Varying an antibody against a DNA repair methyltransferase

The target was a methylated-DNA--[protein]-cysteine S-methyltransferase from Methanosarcinaceae, or possibly one domain of it. Its site spanned helices and loops, mixing acidic and basic side chains with a few hydrophobic ones.

Target sequence: MSTVRIDLLCQDFVKYISGRKRDFSEYDLDLSHLTEFEQMVLNETREIPYGETITYSELAKRIKKPRASQAVGKVLSKNPYPIVIPCHRVVSKSGLGGFGGGFNPQKLEEKKKLIELEKNYKKDKI

Starting antibody Fv: VH: QVQLVQSGAEVKKPGASVKVSCKAFGYNFTKYYIHWVRQAPGQGLEWVGWINPKFGLDRYAQKFQGRVTMTRDTSISTAYMELSRLRSDDTAVYYCARIVKRYGLYDVSWGQGTMVTVSS VL: DIQMTQSPSSVSASVGDRVTIACQASQYIRHKLNWYQQRPGKAPQLLIYAADKLRSGVPSRFSGSGSGTDFTLTINSLQPEDFATYYCQQYNSYPFTFGGGTKLEIK

In silico complex, binder last:
Amino acid sequence: MSTVRIDLLCQDFVKYISGRKRDFSEYDLDLSHLTEFEQMVLNETREIPYGETITYSELAKRIKKPRASQAVGKVLSKNPYPIVIPCHRVVSKSGLGGFGGGFNPQKLEEKKKLIELEKNYKKDKI
Amino acid sequence: QVQLVQSGAEVKKPGASVKVSCKAFGYNFTKYYIHWVRQAPGQGLEWVGWINPKFGLDRYAQKFQGRVTMTRDTSISTAYMELSRLRSDDTAVYYCARIVKRYGLYDVSWGQGTMVTVSS
Amino acid sequence: DIQMTQSPSSVSASVGDRVTIACQASQYIRHKLNWYQQRPGKAPQLLIYAADKLRSGVPSRFSGSGSGTDFTLTINSLQPEDFATYYCQQYNSYPFTFGGGTKLEIK
């Protein structure tokens, strides 16, 4: 990532954390060092719209690996670009305990906060 | 120079299927999504869906879910859209388009269109 | 689905005129709006992306403005090649919906 792109990314993070709707799918990411399965999971995760969520099993279905929801969760738990690749938008069906990465109360609370932030976004002003 | 070349016009009866091809030239075919958009005669544009050529993954507009299948053959840099159980209101020009999204940039390269006529 | 309402549906104008075309989204789409030009029998061509950014090679007489839900395409000093149909399209969320089009005709 160039110095200019890092500055723009930091600006977008500040806006995102303040509750403004940002689309990080425009940033180029080099995922070529990951396995084909990992790339499919992460790229498909980038297609989940701001403010929406899907389940691990639905993501597995979208990558045409419908029996791989646990493996999907494992890939997402190791996501190298949090927020830019919005793994927080992938949730368990129950919502009571994490699947694909185990249970961690602090990480689950951070995930809830990001989901709520996106659902309550602030509109951009001119 | 980017170019998308589509297969020729088709005439089909209701209930049949049609498969339109879109051959890509002048860029790395697997790098960008191929989108499909249709336009009924005298009417506006309607998004059908996309295919990720690298992985063969797809997404369709809800109204086409269950009737459309998008595929590709990376060895000949060609994307396909197949629409089944055709109805008269599927009569349209079908376009493929390569969409580039990069930071601060959006671009589109269109195929020439394929007329599909559904009539009894 | 996000509905895109475009107005007017047609407009008659003379070479040299200034024309404005409006596009309204049924939901907030930030600046994720494209404008296309389509000549009869041809594929659409991108003019403007991100509401106000001209595609490379598009004449500066074209401009776009707006954000949120209300957007405008402006063509200053119309040229003979500008008589075509114009479409807006949102790309904020799938399906990427289009406006109904505005046919620009020579007076």

Binder residues are marked HC (heavy chain) or LC (light chain) and numbered sequentially along each chain; unmarked residues belong to the target. All structures and effects on binding were computational predictions, not measurements. Each variant was made from the template, the best design up to that point.

The first variant carried HC Y103R, in CDR-H3. The tyrosine had rested against Leu8 and Tyr27 and shared a backbone hydrogen bond with Glu26. When arginine went in, predicted affinity fell. The complex could not be modelled reliably, so no contacts explained the loss.

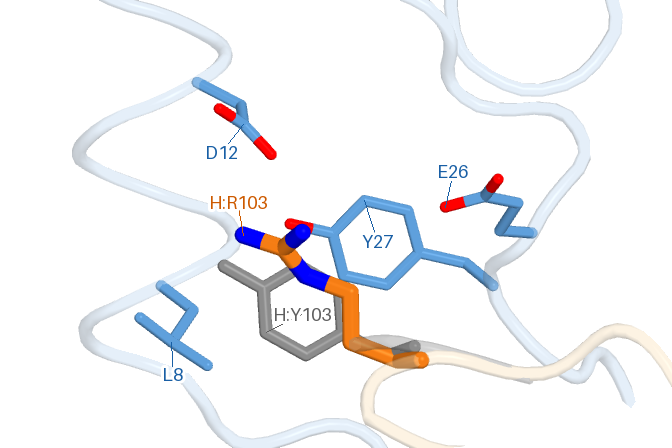
HC Y103R, with the old side chain gray, the new one orange, and target Leu8, Asp12, Glu26 and Tyr27 blue. Throughout, dashed lines are the polar contacts of just the one model drawn; the discussion ignores those that don't recur across predictions.

The next variant combined HC W50H and Y103F with LC R30N and K32N. HC Trp50 had touched Glu47, HC Tyr103 Leu8 and Tyr27, LC Arg30 Lys21 and Arg22, and LC Lys32 Glu26. Together, the replacements left predicted binding about the same. HC Phe103 lay against Arg5 and Tyr27, while the other three made little contact. A new salt bridge from HC Lys101 to Asp23 may have helped compensate.

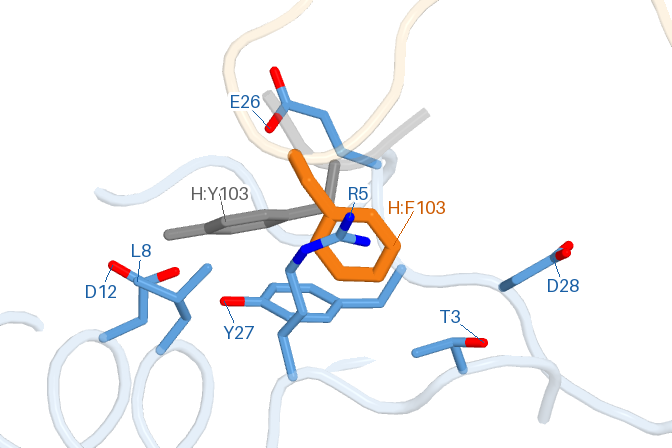
HC Y103F with target Arg5, Leu8, Glu26 and Tyr27.

LC R30F replaced a CDR-L1 arginine that hydrogen-bonded to the Lys21 backbone and lay beside Arg22. The predicted outcome was a large improvement, and this became the template. The ring nestled against Lys21, Arg22, Asp23 and Tyr50, probably adding packing while removing repulsion between two arginines.

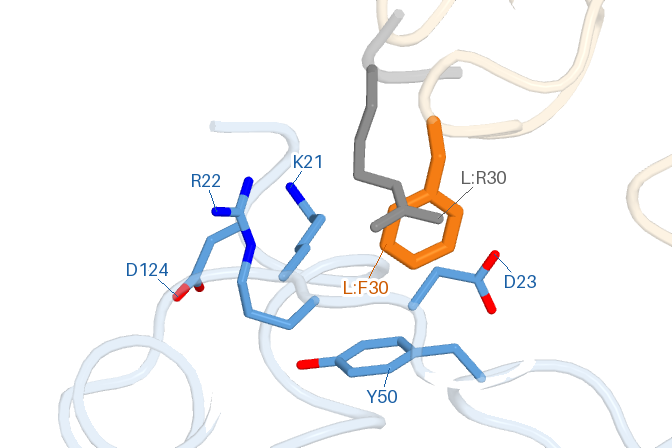
LC R30F with target Lys21, Arg22, Asp23 and Tyr50.

LC F30Y, H31Y and K32H changed that ring, a histidine bonded to Glu26, and a lysine contacting Asp23 and Ser25. The prediction was essentially no change in affinity, and the template stayed. LC Tyr30 met Lys21 and Tyr121, while its two neighbours only grazed the target. HC bonds gained to Glu47 and Asp23 perhaps balanced the losses.

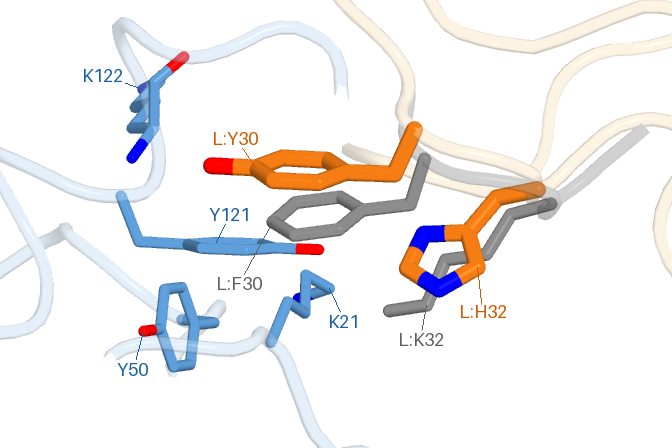
LC F30Y and K32H with target Lys21, Tyr50 and Tyr121, the old binder overlaid on the new pose.

HC Y33F and Y103W came with LC Y28A and Y94F. HC Tyr33 had brushed Glu44 and Glu47, HC Tyr103 had touched Leu8, Glu26 and Tyr27, LC Tyr28 had met Lys21 and Tyr121, and LC Tyr94 had bonded to Glu47. With these introduced, computed affinity fell sharply. No dependable structure emerged, and no single replacement could be blamed.

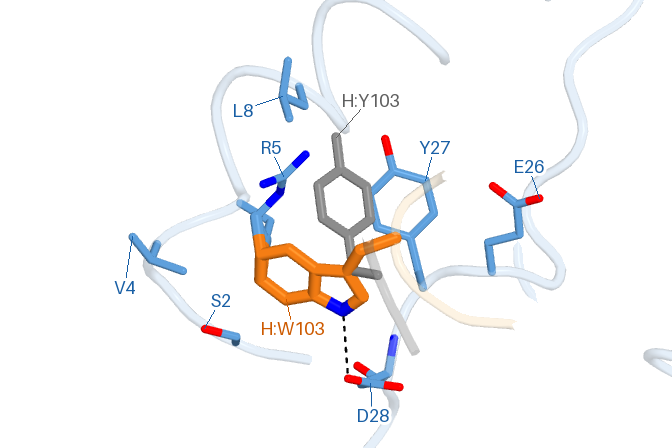
HC Y103W with target Arg5, Leu8, Glu26 and Tyr27.

HC Y103R was then combined with LC F30V and H31Y. The old residues had contacted, respectively, the Leu8 and Tyr27 patch, the surface around Arg22, and Glu26. The combination helped predicted binding and became the template. HC Arg103 still lay against Leu8 and Tyr27 and added a salt bridge to Asp12; LC Val30 touched Lys21, and LC Tyr31 skimmed Glu26. Arginine can pack with its stem while pairing its charged tip, but its earlier loss suggested that any benefit depended on the surrounding sequence.

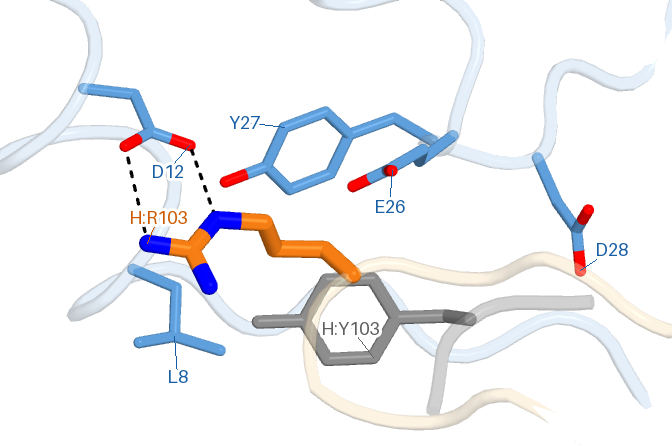
HC Y103R with target Leu8, Asp12, Glu26 and Tyr27.

LC Y28R replaced a ring that lay against Lys21, Tyr121 and Lys123 and hydrogen-bonded to Asp124. When arginine took its place, modelled affinity dropped. It bonded to Tyr121 but no longer to Asp124, and its positive charge probably sat poorly beside Lys123.

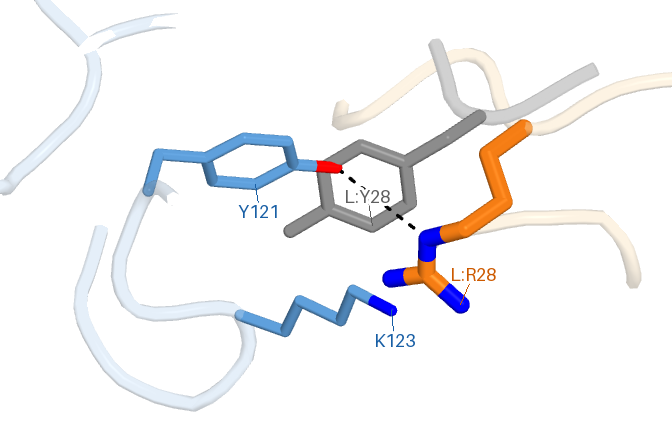
LC Y28R with target Tyr121 and Lys123, the old binder overlaid on the new pose.

Another variant joined HC F55S, G56D and D58I, in CDR-H2, with LC Y31R. HC Phe55 had covered Glu36, Gln39 and Met40, HC Gly56 and HC Asp58 had held Lys64, and LC Tyr31 had grazed Glu26. In this binder, the set greatly reduced predicted binding. Its placement on the target was uncertain; losing both aromatic packing and a salt bridge was a plausible cause.

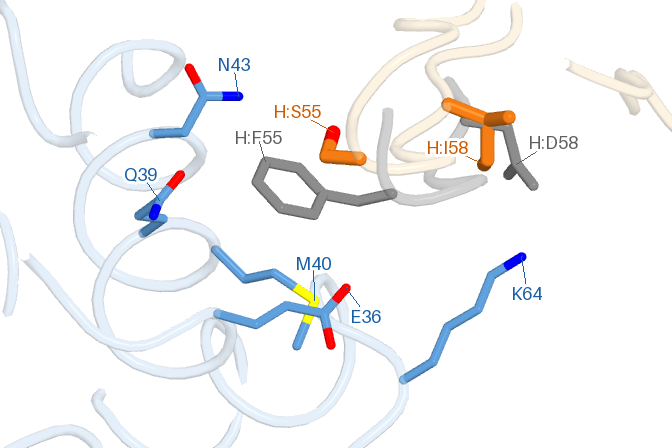
HC F55S and D58I overlaid on the template's pose, with target Glu36, Gln39, Met40 and Lys64.

HC D58E, K101L and R103G altered the partner of Lys64, a lysine resting on Glu26, and the arginine reaching Leu8, Tyr27 and Asp12. The computed outcome was a steep decline. No trustworthy model resulted, though removing two positive charges near acidic residues may have contributed.

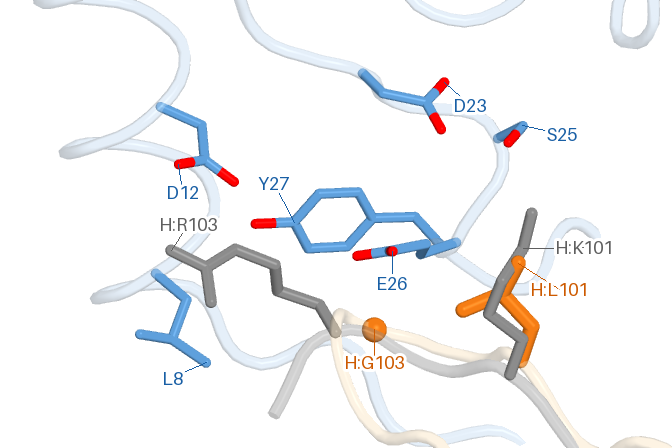
HC R103G and K101L overlaid on the template's pose, with target Leu8, Asp12, Glu26 and Tyr27.

HC Y106R replaced a tyrosine with no consistent target contact. The prediction was a loss of affinity. The arginine formed a salt bridge with Glu26, but LC Lys32 lost its own, and contacts with Asp28 and Asp124 dropped away. The new bridge apparently displaced an existing one without a net gain.

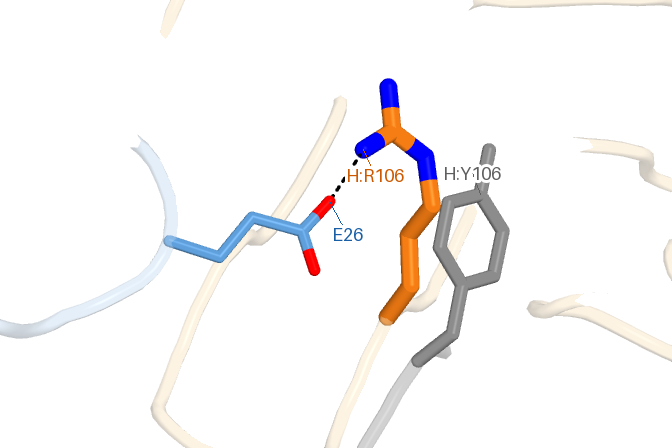
HC Y106R with target Glu26.

HC K101R and R103G were paired with LC V30F and N92G. HC Lys101 had touched Glu26, HC Arg103 the patch around Asp12, and both LC residues Lys21, the asparagine only lightly. With these introduced, predicted affinity fell steeply. LC Phe30 regained its packing, but HC Arg101 merely brushed Ser25, LC Gly92 made no lasting contact, and HC Gly103 offered only backbone bonds. Losing the Asp12 bridge and two HC contacts with Glu47 may have outweighed the regained packing.

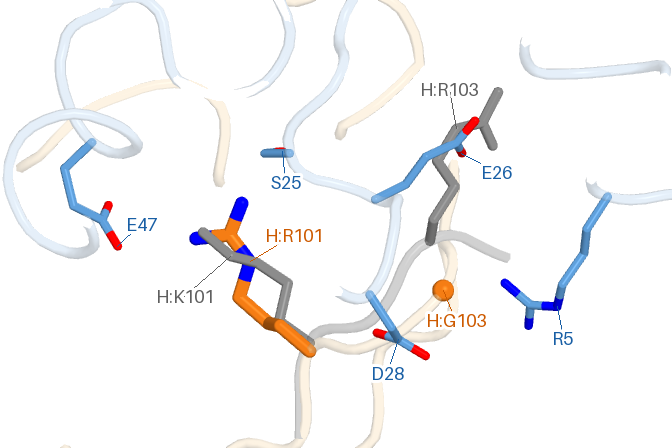
HC R103G and K101R with target Ser25, Glu26, Asp28 and Glu47, the old binder overlaid on the new pose.

HC K101R and Y106R were paired with LC N92E and Y94R. HC Lys101 had rested on Glu26, HC Tyr106 had lacked a steady partner, and the LC residues had grazed Lys21 and Glu47, respectively. The change helped modelled binding and became the template. All four formed salt bridges: HC Arg101 and LC Arg94 with Glu47, HC Arg106 with Glu26, and LC Glu92 with Lys21. Matching several charges at once probably helped, although none could be credited individually.

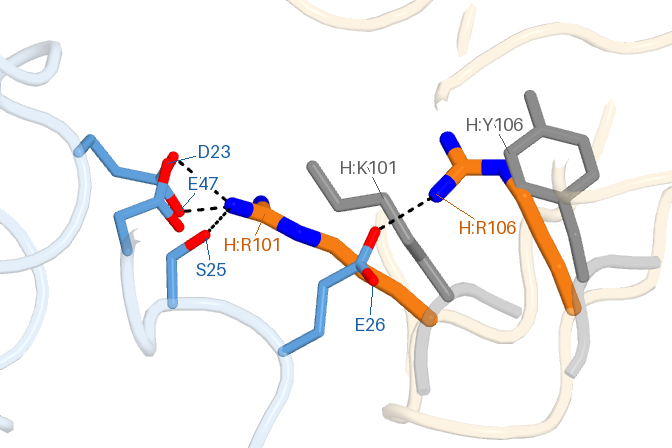
HC K101R and Y106R with target Asp23, Ser25, Glu26 and Glu47.

HC R101G removed a side chain contacting Ser25, Glu26 and Glu47. When glycine went in, predicted affinity fell. Only a faint contact with Glu26 remained there, suggesting that the arginine's reach and charge had mattered.

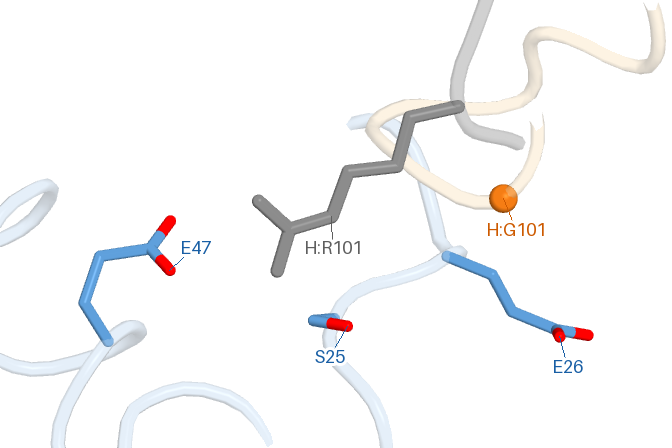
HC R101G with target Ser25, Glu26 and Glu47.

HC R103Y with LC V30Y and R94Y replaced partners of Asp12, Lys21 and Glu47, respectively. These tyrosines greatly reduced computed binding. HC Tyr103 still met Leu8 and Tyr27, LC Tyr30 touched Lys21 and Tyr121, and LC Tyr94 hydrogen-bonded to Glu47. The likely costs were two lost salt bridges and LC Tyr28 losing contact with Tyr121 and Lys123.

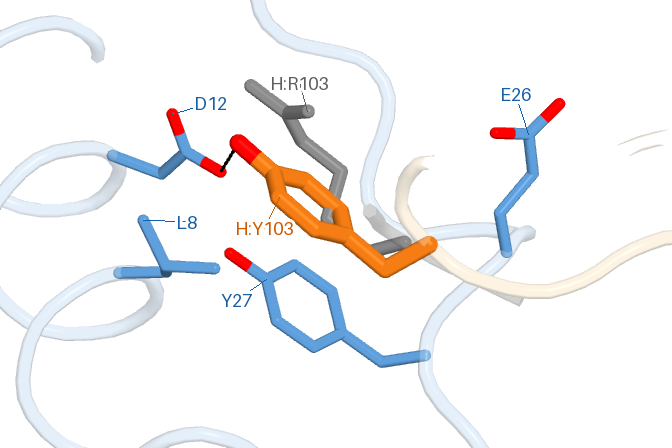
HC R103Y with target Leu8, Asp12, Glu26 and Tyr27.

HC R101E reversed the charge facing Ser25, Glu26 and Glu47. The predicted outcome was a large decline. The glutamate sat near Asp23 and Glu26, and HC Arg106 lost its salt bridge. Repulsion would explain why this cost more than glycine had.

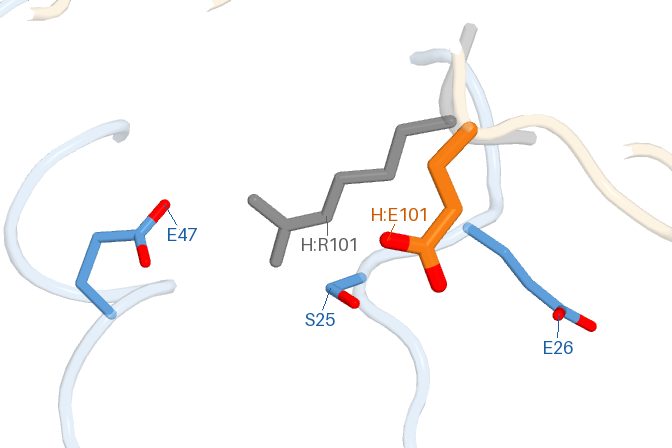
HC R101E with target Ser25, Glu26 and Glu47.

HC R103Y alone replaced the arginine that lay along Leu8, Glu26 and Tyr27 and paired with Asp12. The prediction was a loss of affinity. Tyrosine kept much of the packing and the Glu26 backbone bond but offered Asp12 a hydrogen bond in place of a salt bridge, suggesting that charge mattered in this template.

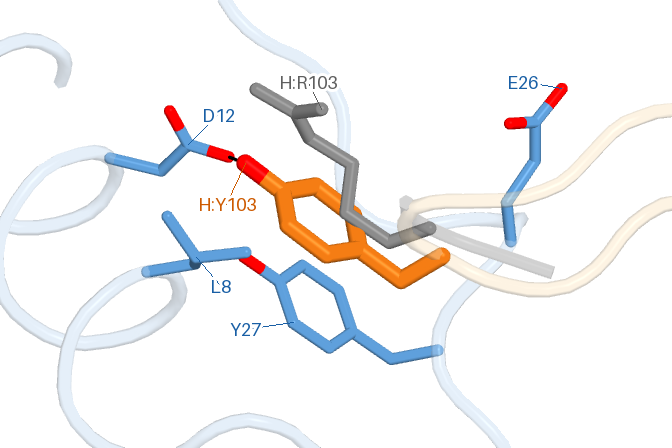
HC R103Y with target Leu8, Asp12, Glu26 and Tyr27.

The best design carried HC K101R, Y103R and Y106R with LC R30V, H31Y, N92E and Y94R. It was predicted to bind far better than the start, with a confidently modelled interface.

Final sequence: VH: QVQLVQSGAEVKKPGASVKVSCKAFGYNFTKYYIHWVRQAPGQGLEWVGWINPKFGLDRYAQKFQGRVTMTRDTSISTAYMELSRLRSDDTAVYYCARIVRRRGLRDVSWGQGTMVTVSS VL: DIQMTQSPSSVSASVGDRVTIACQASQYIVYKLNWYQQRPGKAPQLLIYAADKLRSGVPSRFSGSGSGTDFTLTINSLQPEDFATYYCQQYESRPFTFGGGTKLEIK

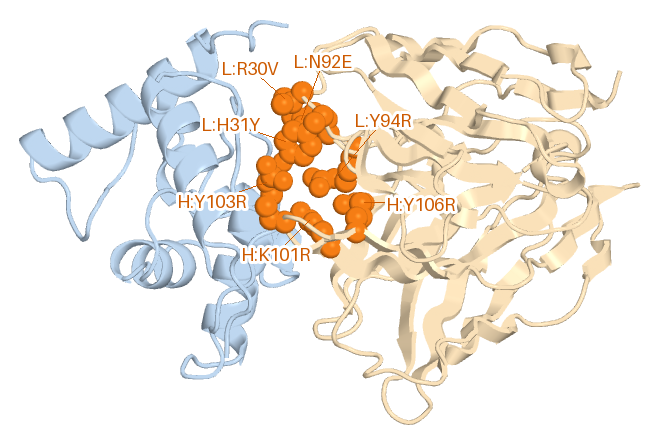
The final complex, with the target pale blue, the binder pale orange and the changed side chains as orange spheres.

Overall, the predictions favored positive side chains facing Asp12, Glu26 and Glu47. Single replacements supported HC Arg101 and HC Arg103 in the final template, while HC Arg106, LC Arg94 and LC Glu92, opposite Lys21, were supported only as part of a group. Context mattered, since HC Y103R and HC Y106R had each lowered predicted affinity alone in earlier templates.

Near Lys21, Arg22 and Lys123, the predictions favored LC Tyr28 and an uncharged residue such as phenylalanine or valine at LC position 30. Every template also kept HC Phe55 for the Met40 patch, HC Gly56 and HC Asp58 for Lys64, and HC Tyr33 and HC Trp50 near Glu47, though none was tested alone. The predictions argued against arginine at LC positions 28 and 30, glutamate or glycine at HC position 101, and combinations placing glycine at HC position 103.